# Mutations in a minibinder against an arginine ABC transporter protein

The target is the membrane protein of an arginine ABC (ATP binding cassette) transporter from Pasteurellaceae, or possibly one domain of it.

Target sequence: MQKALLIAVIQGPNFDGSKEMVKSLTKKCHGLRPAYLMVEAMKALTHVLGYTALWGIPHKYQNKSRIVQSKRYVVDYDAIFAESAGTLKDYWELPLHFETKKMDDIPSNKRSMYRKRYAMLAQLQENMAEALKAR

Starting binder: QDYSNEEIVSLIHPQLAKIDKGFVKEHKIGKPLEFPMRIFLIDDKGNKTQEIDFSLVLTTGKVSMILYLDGKEIIFTFNADEPDN

This is the structural model for those sequences.
């Protein structure tokens, strides 16, 4: 069995006004929503720690008692992992590298945003590796 | 060596129930917005060997990520370009 990171809990914002703050953060992150950015960060962390697999817990294994009792919005784990190029078995398997679209496949009015997004993700990988090395 | 999906879930499911009871963070007015995540490290035998807390934190002019490892905070940042500047 491979050494793996398992994404066990993802918490989204759960207060009034959080939608506006999430929209602002998403814009600062070039259209990449926070939960998706966090998954991309885990791909980098897996590599830096020398692990060879990244897994995600399926939505059905969440603690459902909190969901039933809470007024907050529930993070949809299956949507996040599927949109992060995951493959579902009894648990999610995620790729360890982020993929980039070719600029010809991106509408011309969005190409600058995607270039900045990919540069940000590359910088995230470099900064994480440096921070863990300095420890 | 492949473990079946049921075996992996069986190894980690009781730990998820335990963790969920205490994990939820509420945003506090005047504090940076935080998006917490919890990660398990799984060895090549399918055992959980460690839990790591990880947070995305938005502050003025930058995005920070905080990794809670071995009782320490490891903080790293990256530049987030302002859309209008």
């Amino acid at each position: 069995m491979q050494k793996a990171l398992l994404i066990a809990v993802i918490q989204g914002p759960n207060f009034d006004g959080s939608k506006e703050m999430v929209k602002s953060l998403t814009k600062k992150c070039h259209g990449l929503r926070p939960a998706y950015l966090m998954v991309e960060a885990m791909k980098a962390l897996t590599h830096v720690l020398g692990y060879t697999a990244l897994w995600g817990i399926p939505h059905k294994y969440q603690n459902k008692s909190r969901i039933v009792q809470s007024k907050r919005y529930v993070v949809d784990y299956d949507a996040i992992f599927a949109e992060s190029a995951g493959t579902l078995k009894d648990y999610w398997e995620l790729p360890l590298h982020f993929e980039t679209k070719k600029m010809d496949d991106i509408p011309s009015n969005k190409r600058s945003m995607y270039r900045k997004r990919y540069a940000m993700l590359a910088q995230l990988q470099e900064n994480m590796a440096e921070a863990l090395k300095a420890r | 060596q492949d473990y079946s999906n049921e075996e992996i879930v069986s190894l980690i499911h009781p730990q998820l129930a335990k963790i969920d009871k205490g994990f939820v963070k509420e945003h506090k007015i005047g504090k940076p917005l935080e998006f917490p995540m919890r990660i398990f490290l799984i060895d090549d035998k399918g055992n959980k060997t460690q839990e790591i807390d990880f947070s995305l934190v938005l502050t003025t002019g930058k995005v920070s990520m905080i990794l809670y490892l071995d009782g320490k905070e490891i903080i790293f940042t990256f530049n987030a370009d302002e859309p209008d500047n």

All structures and binding outcomes here are computer predictions, not measurements.

## 1. P36F and F40Y

The P36F/F40Y variant's predicted grip on the target is tighter than that of the starting design. Both positions lie in the binder's first strand, which pairs with a target strand. F36 keeps the backbone hydrogen bond to target Q11, while its side chain now rests against target V9. Y40 retains the backbone bond to target L6 and the contacts with L6 and A8.

Phenylalanine offers more nonpolar surface than proline and generally suits a strand better, but the two mutations' contributions cannot be separated. Both carry forward into the baseline, the best design so far.

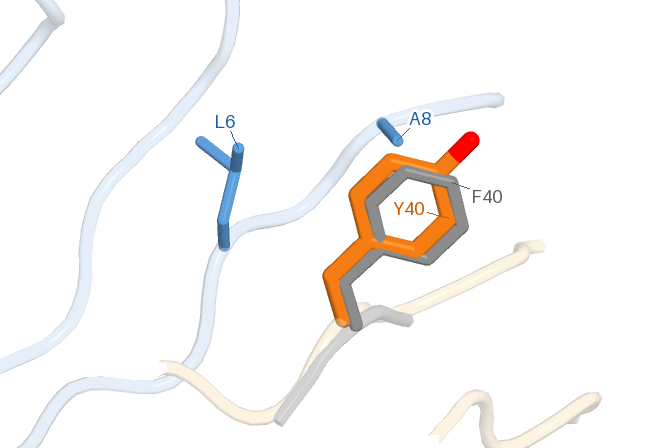
F40Y beside target L6 and A8, with the old side chain gray, the new one orange and target residues blue. These views use one predicted model apiece and draw its polar contacts as dashes; the discussion ignores those that don't recur across predictions.

## 2. F35I and I42V

The sequence containing F35I and I42V is predicted to bind more loosely. Both mutations shrink side chains in the binder's first strand. I35 still meets target P13, P34 and M38 but no longer reaches G12 or V22, while V42 keeps its contacts with target A4 and W55. Losing the broad ring at 35 is a plausible cause, though I42V may contribute. The baseline stands.

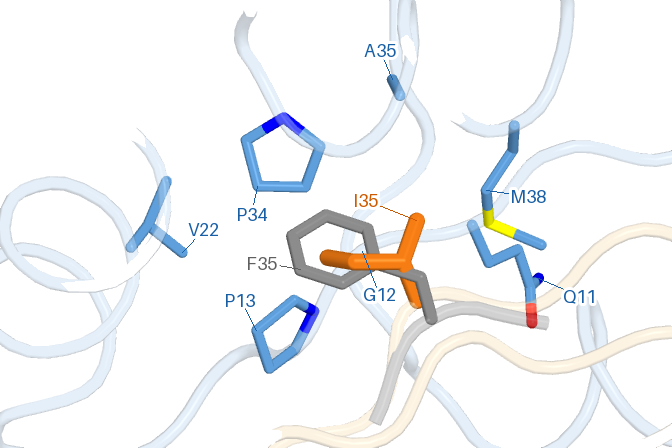
F35I among target residues including G12, P13, V22, P34 and M38.

## 3. F76I

After F76I, the binder likely binds as before. This residue in its fourth strand keeps contact with target M128 and trades L124 for N127. A branched hydrophobic side chain seems to serve as well as a ring against this target helix. The mutation is not kept.

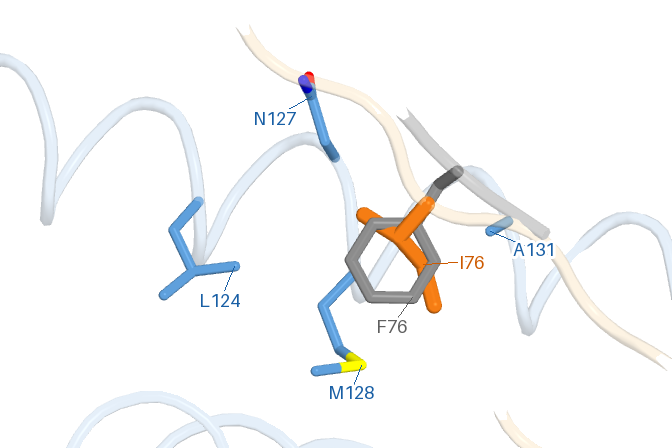
F76I near target L124, N127, M128 and A131.

## 4. E26T and D81E

The E26T/D81E variant's modelled grip is essentially unchanged. Position 26, in the binder's helix, makes no consistent target contact with either side chain. Loop position 81 only grazes target K28, and lengthening the acid establishes no salt bridge. Neither mutation is retained.

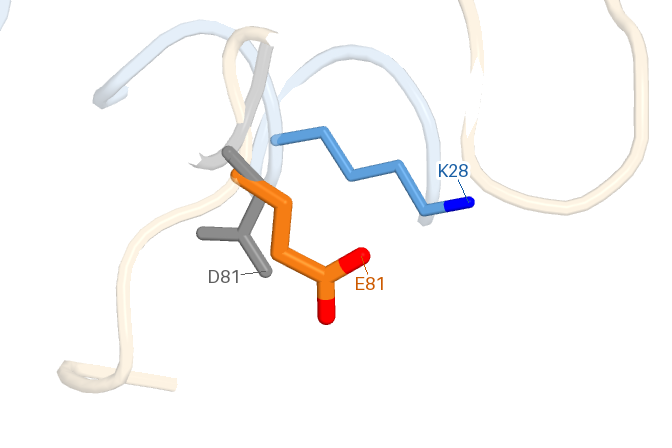
D81E near target K28.

## 5. D20P and E34R

The sequence containing D20P and E34R is expected to bind about as tightly as the baseline. In the binder's helix, D20 only brushes target R66, and proline makes no lasting contact. In the first strand, position 34 skims target G12 and P13 with either charge, and arginine also skims Q11. Both sites appear peripheral in this pose, and the baseline stays.

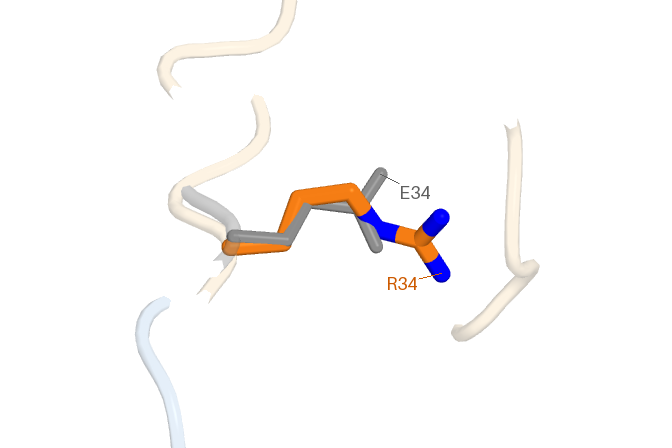
E34R, with no target residue close enough to be drawn.

## 6. D44E

After D44E, predicted binding is about the same. The binder's loop aspartate lies loosely beside target M1, Q2 and K3, whereas the longer glutamate settles against K3. The charges are complementary, but a contact with the target's presumably flexible terminus may be worth little. D44 remains.

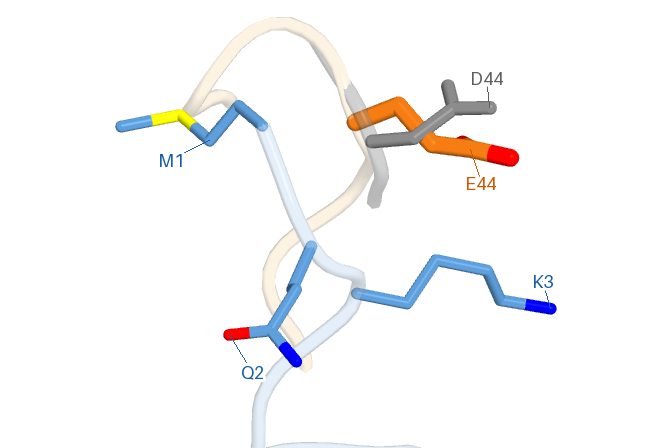
D44E beside target M1, Q2 and K3.

## 7. D20F

The D20F variant's predicted grip is far tighter than before. Where the helix aspartate only grazed target R66, phenylalanine nestles against target L25, C29 and L37, and the binder shifts its pose. Binder Y3 gains target L49 and L132, and binder I8 gains L45. In exchange, binder F54 leaves target M38 and A41, and binder L56 leaves L37.

The ring probably anchors the binder's helix on a nonpolar surface where a charge would be costly to bury. Proline gave no such gain in trial 5, suggesting that removing the charge is not enough. D20F joins the baseline.

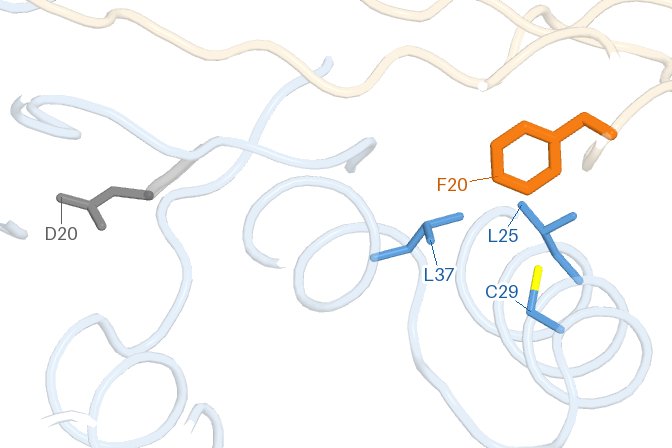
D20F with target L25, C29 and L37, the old binder laid onto the new pose.

## 8. L33F

The sequence containing L33F is predicted to bind with much the same tightness. In the binder's first strand, F33 keeps target P13 and M21, gives up F15, and reaches V22 and L25. Neighboring binder F35 loses those same V22 and L25 contacts, so the new ring seems mainly to take over surface that was already covered. L33 stays.

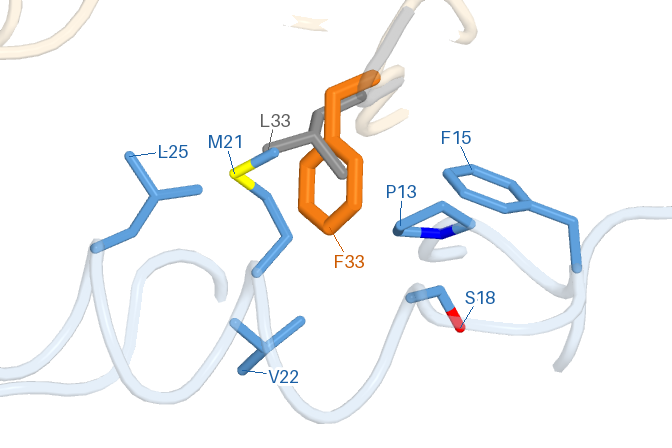
L33F among target P13, F15, M21, V22 and L25.

## 9. E7N

After E7N, the binder likely binds far more loosely. This residue in its helix makes only glancing contact with target R135 before and after, and farther away binder I42 loses target L6. These changes do not explain so large an effect. Glutamate may offer longer-range attraction to the arginine, or support the helix better than asparagine does. The baseline keeps E7.

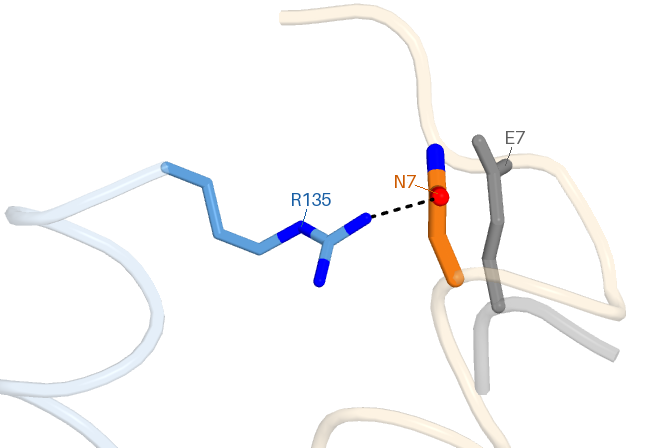
E7N near target R135.

## 10. H27K and M37I

The H27K/M37I variant's computed grip is about level with the baseline's. Binder loop position 27 has no persistent target contact in either form. In the first strand, I37 meets target I7, I10, M38 and M42, just as methionine does. This nonpolar site between the target's strand and helix appears to accept either shape. Neither mutation carries forward.

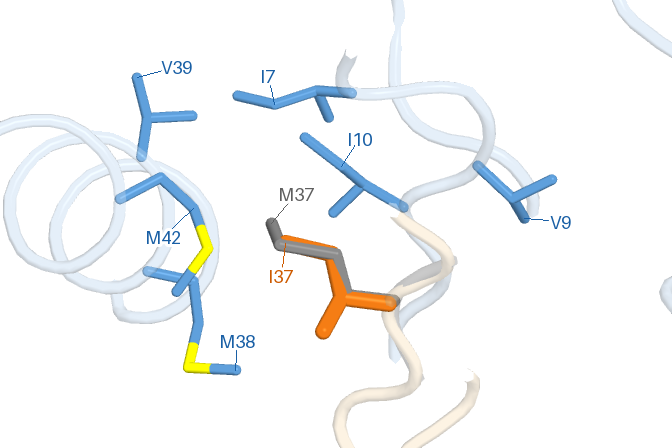
M37I among target residues including I7, I10, M38 and M42.

## 11. L16F and Y40S

The sequence containing L16F and Y40S is expected to bind much as the baseline does. In the binder's helix, F16 extends beyond target L37 to M38 and A41, while binder L56 loses M38. In the first strand, S40 preserves the backbone bond to target L6 but gives up the side-chain contacts with L6 and A8. A gain may offset a loss, or both changes may matter little. The baseline is unchanged.

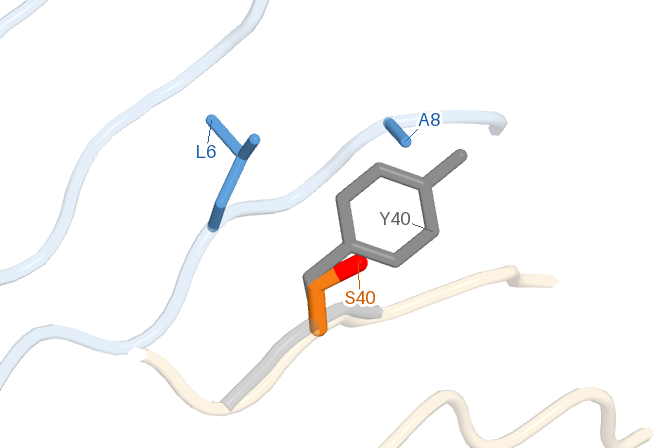
Y40S beside target L6 and A8.

## 12. I29E and K31S

After I29E and K31S, the binder likely binds as before. Both sit in the loop leading into its first strand. Glutamate at 29 gives up a marginal contact with target M21, and serine at 31 still touches target F15. This edge of the interface seems tolerant of polar replacements. Neither is adopted.

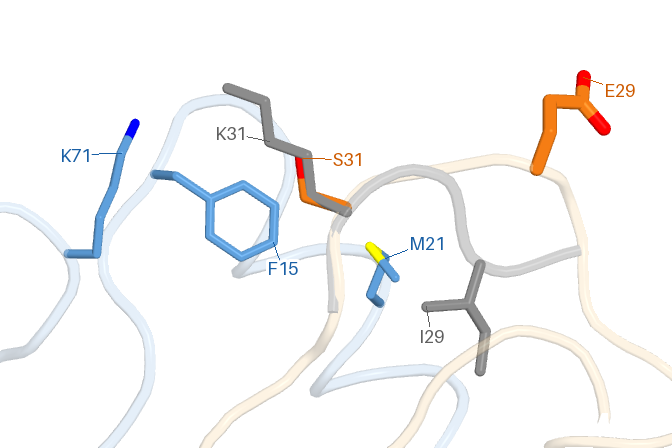
K31S and I29E near target F15, M21 and K71.

## 13. F54L

The F54L variant's predicted grip is far looser than before. In the binder's second strand, leucine keeps target M42 and even adds M38. However, the pose shifts, and binder Y3 and I8 lose the contacts with target L49, L132 and L45 that arrived with D20F. The ring at 54 may support the arrangement that holds the helix against the target, in which case a local gain is poor compensation. F54 remains.

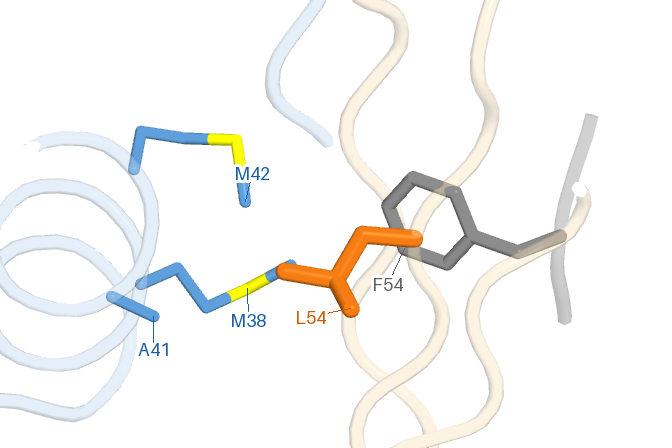
F54L with target M38, A41 and M42, the old binder laid onto the new pose.

## 14. I39M and L56T

The sequence containing I39M and L56T is predicted to bind much more loosely. In the binder's first strand, M39 keeps target L5, I7 and M42 and adds L6. In the second, T56 still meets target M38, though with a smaller, more polar side chain. Elsewhere, binder Y3 and I8 lose target L49, and I8 also loses L45. Either mutation could disturb the hydrophobic packing that seats the helix, and both are discarded.

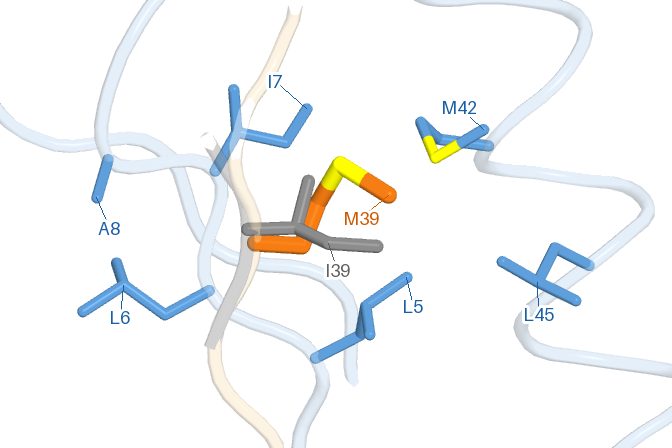
I39M among target residues including L5, L6, I7 and M42.

## 15. I12Y and M37I

After I12Y and M37I, the binder likely binds far more loosely. In its helix, Y12 keeps target L45 but trades M42 for A41, while strand residue I37 retains methionine's partners. Binder I8 loses target L45, and binder E34 loses the salt bridge it makes to target R72 in the baseline.

Because M37I was tolerated alongside H27K in trial 10, I12Y is the likelier cause. A bulky ring with a hydroxyl may fit poorly in this nonpolar site. The baseline stands.

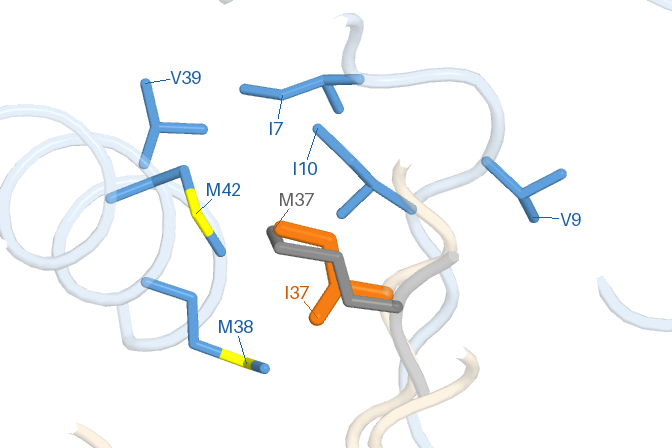
M37I with target I7, I10, M38 and M42 nearby.

## 16. I19K and E34A

The I19K/E34A variant's modelled grip is much looser than before. In the binder's helix, lysine abandons isoleucine's contacts with target L37 and M120. In the first strand, alanine cannot form the salt bridge to target R72. The pose shifts, and binder Y3 and I8 again lose their hydrophobic partners.

A charge facing a nonpolar patch and a lost ion pair could each be costly. The tolerance of E34R in trial 5 does not settle which, since that earlier pose lacked the salt bridge. Neither mutation is kept.

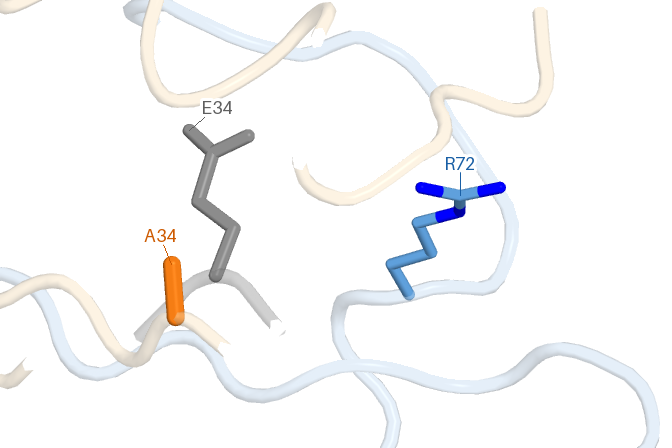
E34A near target R72.

## 17. F23Y

The sequence containing F23Y is predicted to bind with little change in tightness. This ring in the binder's helix stays against target S24 and L25 but loses M21 and K28. The site may be open enough to accommodate a hydroxyl without benefiting from it. F23 stays.

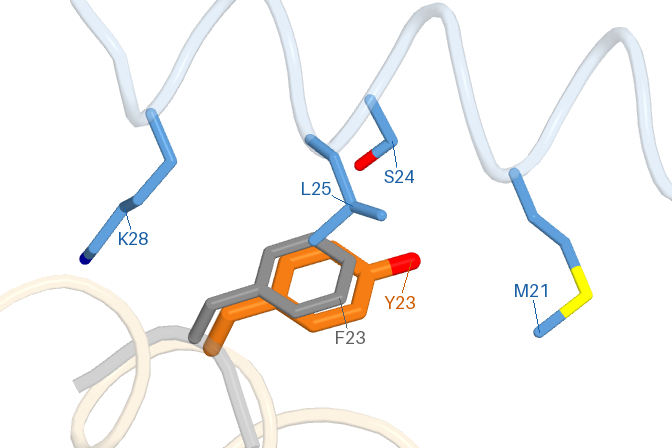
F23Y beside target M21, S24, L25 and K28.

## 18. P32W

After P32W, the binder likely binds far more loosely. The loop proline only brushes target F15, and tryptophan only brushes M21. Yet the pose shifts, separating binder Y3 from target L49 and L132, and binder I8 from L45. Proline's rigidity may set the turn into the first strand, or tryptophan may be too bulky here. P32 is retained.

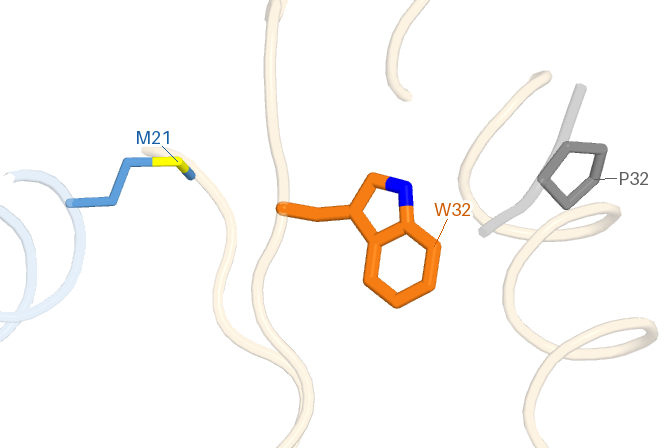
P32W near target M21, the old binder laid onto the new pose.

## The resulting design

The best design is the baseline from trial 7, carrying D20F, P36F and F40Y. It is predicted to bind far more tightly than the starting design, with a confidently modelled interface.

Final binder: QDYSNEEIVSLIHPQLAKIFKGFVKEHKIGKPLEFFMRIYLIDDKGNKTQEIDFSLVLTTGKVSMILYLDGKEIIFTFNADEPDN

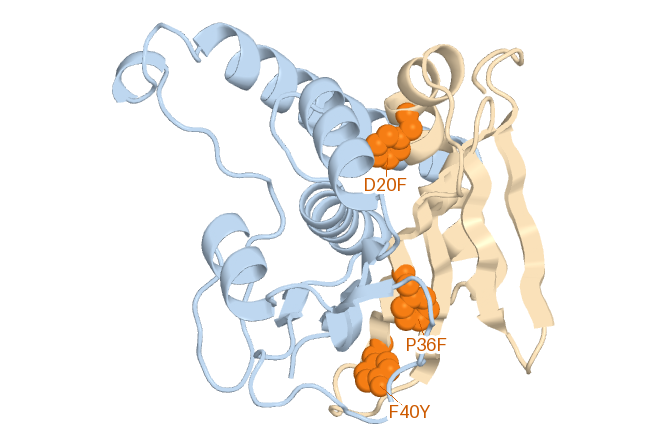
The whole final complex, with the target pale blue, the binder pale orange and the side chains that differ from the start as orange spheres.

## What this target wants from a binder

The predictions favor a paired strand alongside a hydrophobic helix. Binder residues 36, 38, 40 and 42 make backbone hydrogen bonds along the target strand from Q11 to A4. Between them, F35, M37, I39 and L41 supply nonpolar side chains. A ring appears preferable at 35, while 37 seems to accept methionine or isoleucine.

On the binder's helix, the clearest predicted gain comes from phenylalanine at 20, against target L25, C29 and L37. Aliphatic residues at 8, 12 and 19 cover target L45, M42, L37 and M120, and nearby Y3 reaches L49 and L132. Position 23 accepts phenylalanine or tyrosine. The models also favor keeping E7, P32 and F54 despite their modest direct contacts and, less certainly, L56 and the E34 salt bridge to target R72.

The predictions argue against a charge at 20 and, with less certainty because the mutations came in pairs, against a charge at 19 or a bulky polar ring at 12. Polar changes at the rim and extra bulk over surface already covered bring little. Above all, the models disfavor changes that pull binder Y3 and I8 away from the target, even when the mutated residue gains contacts of its own.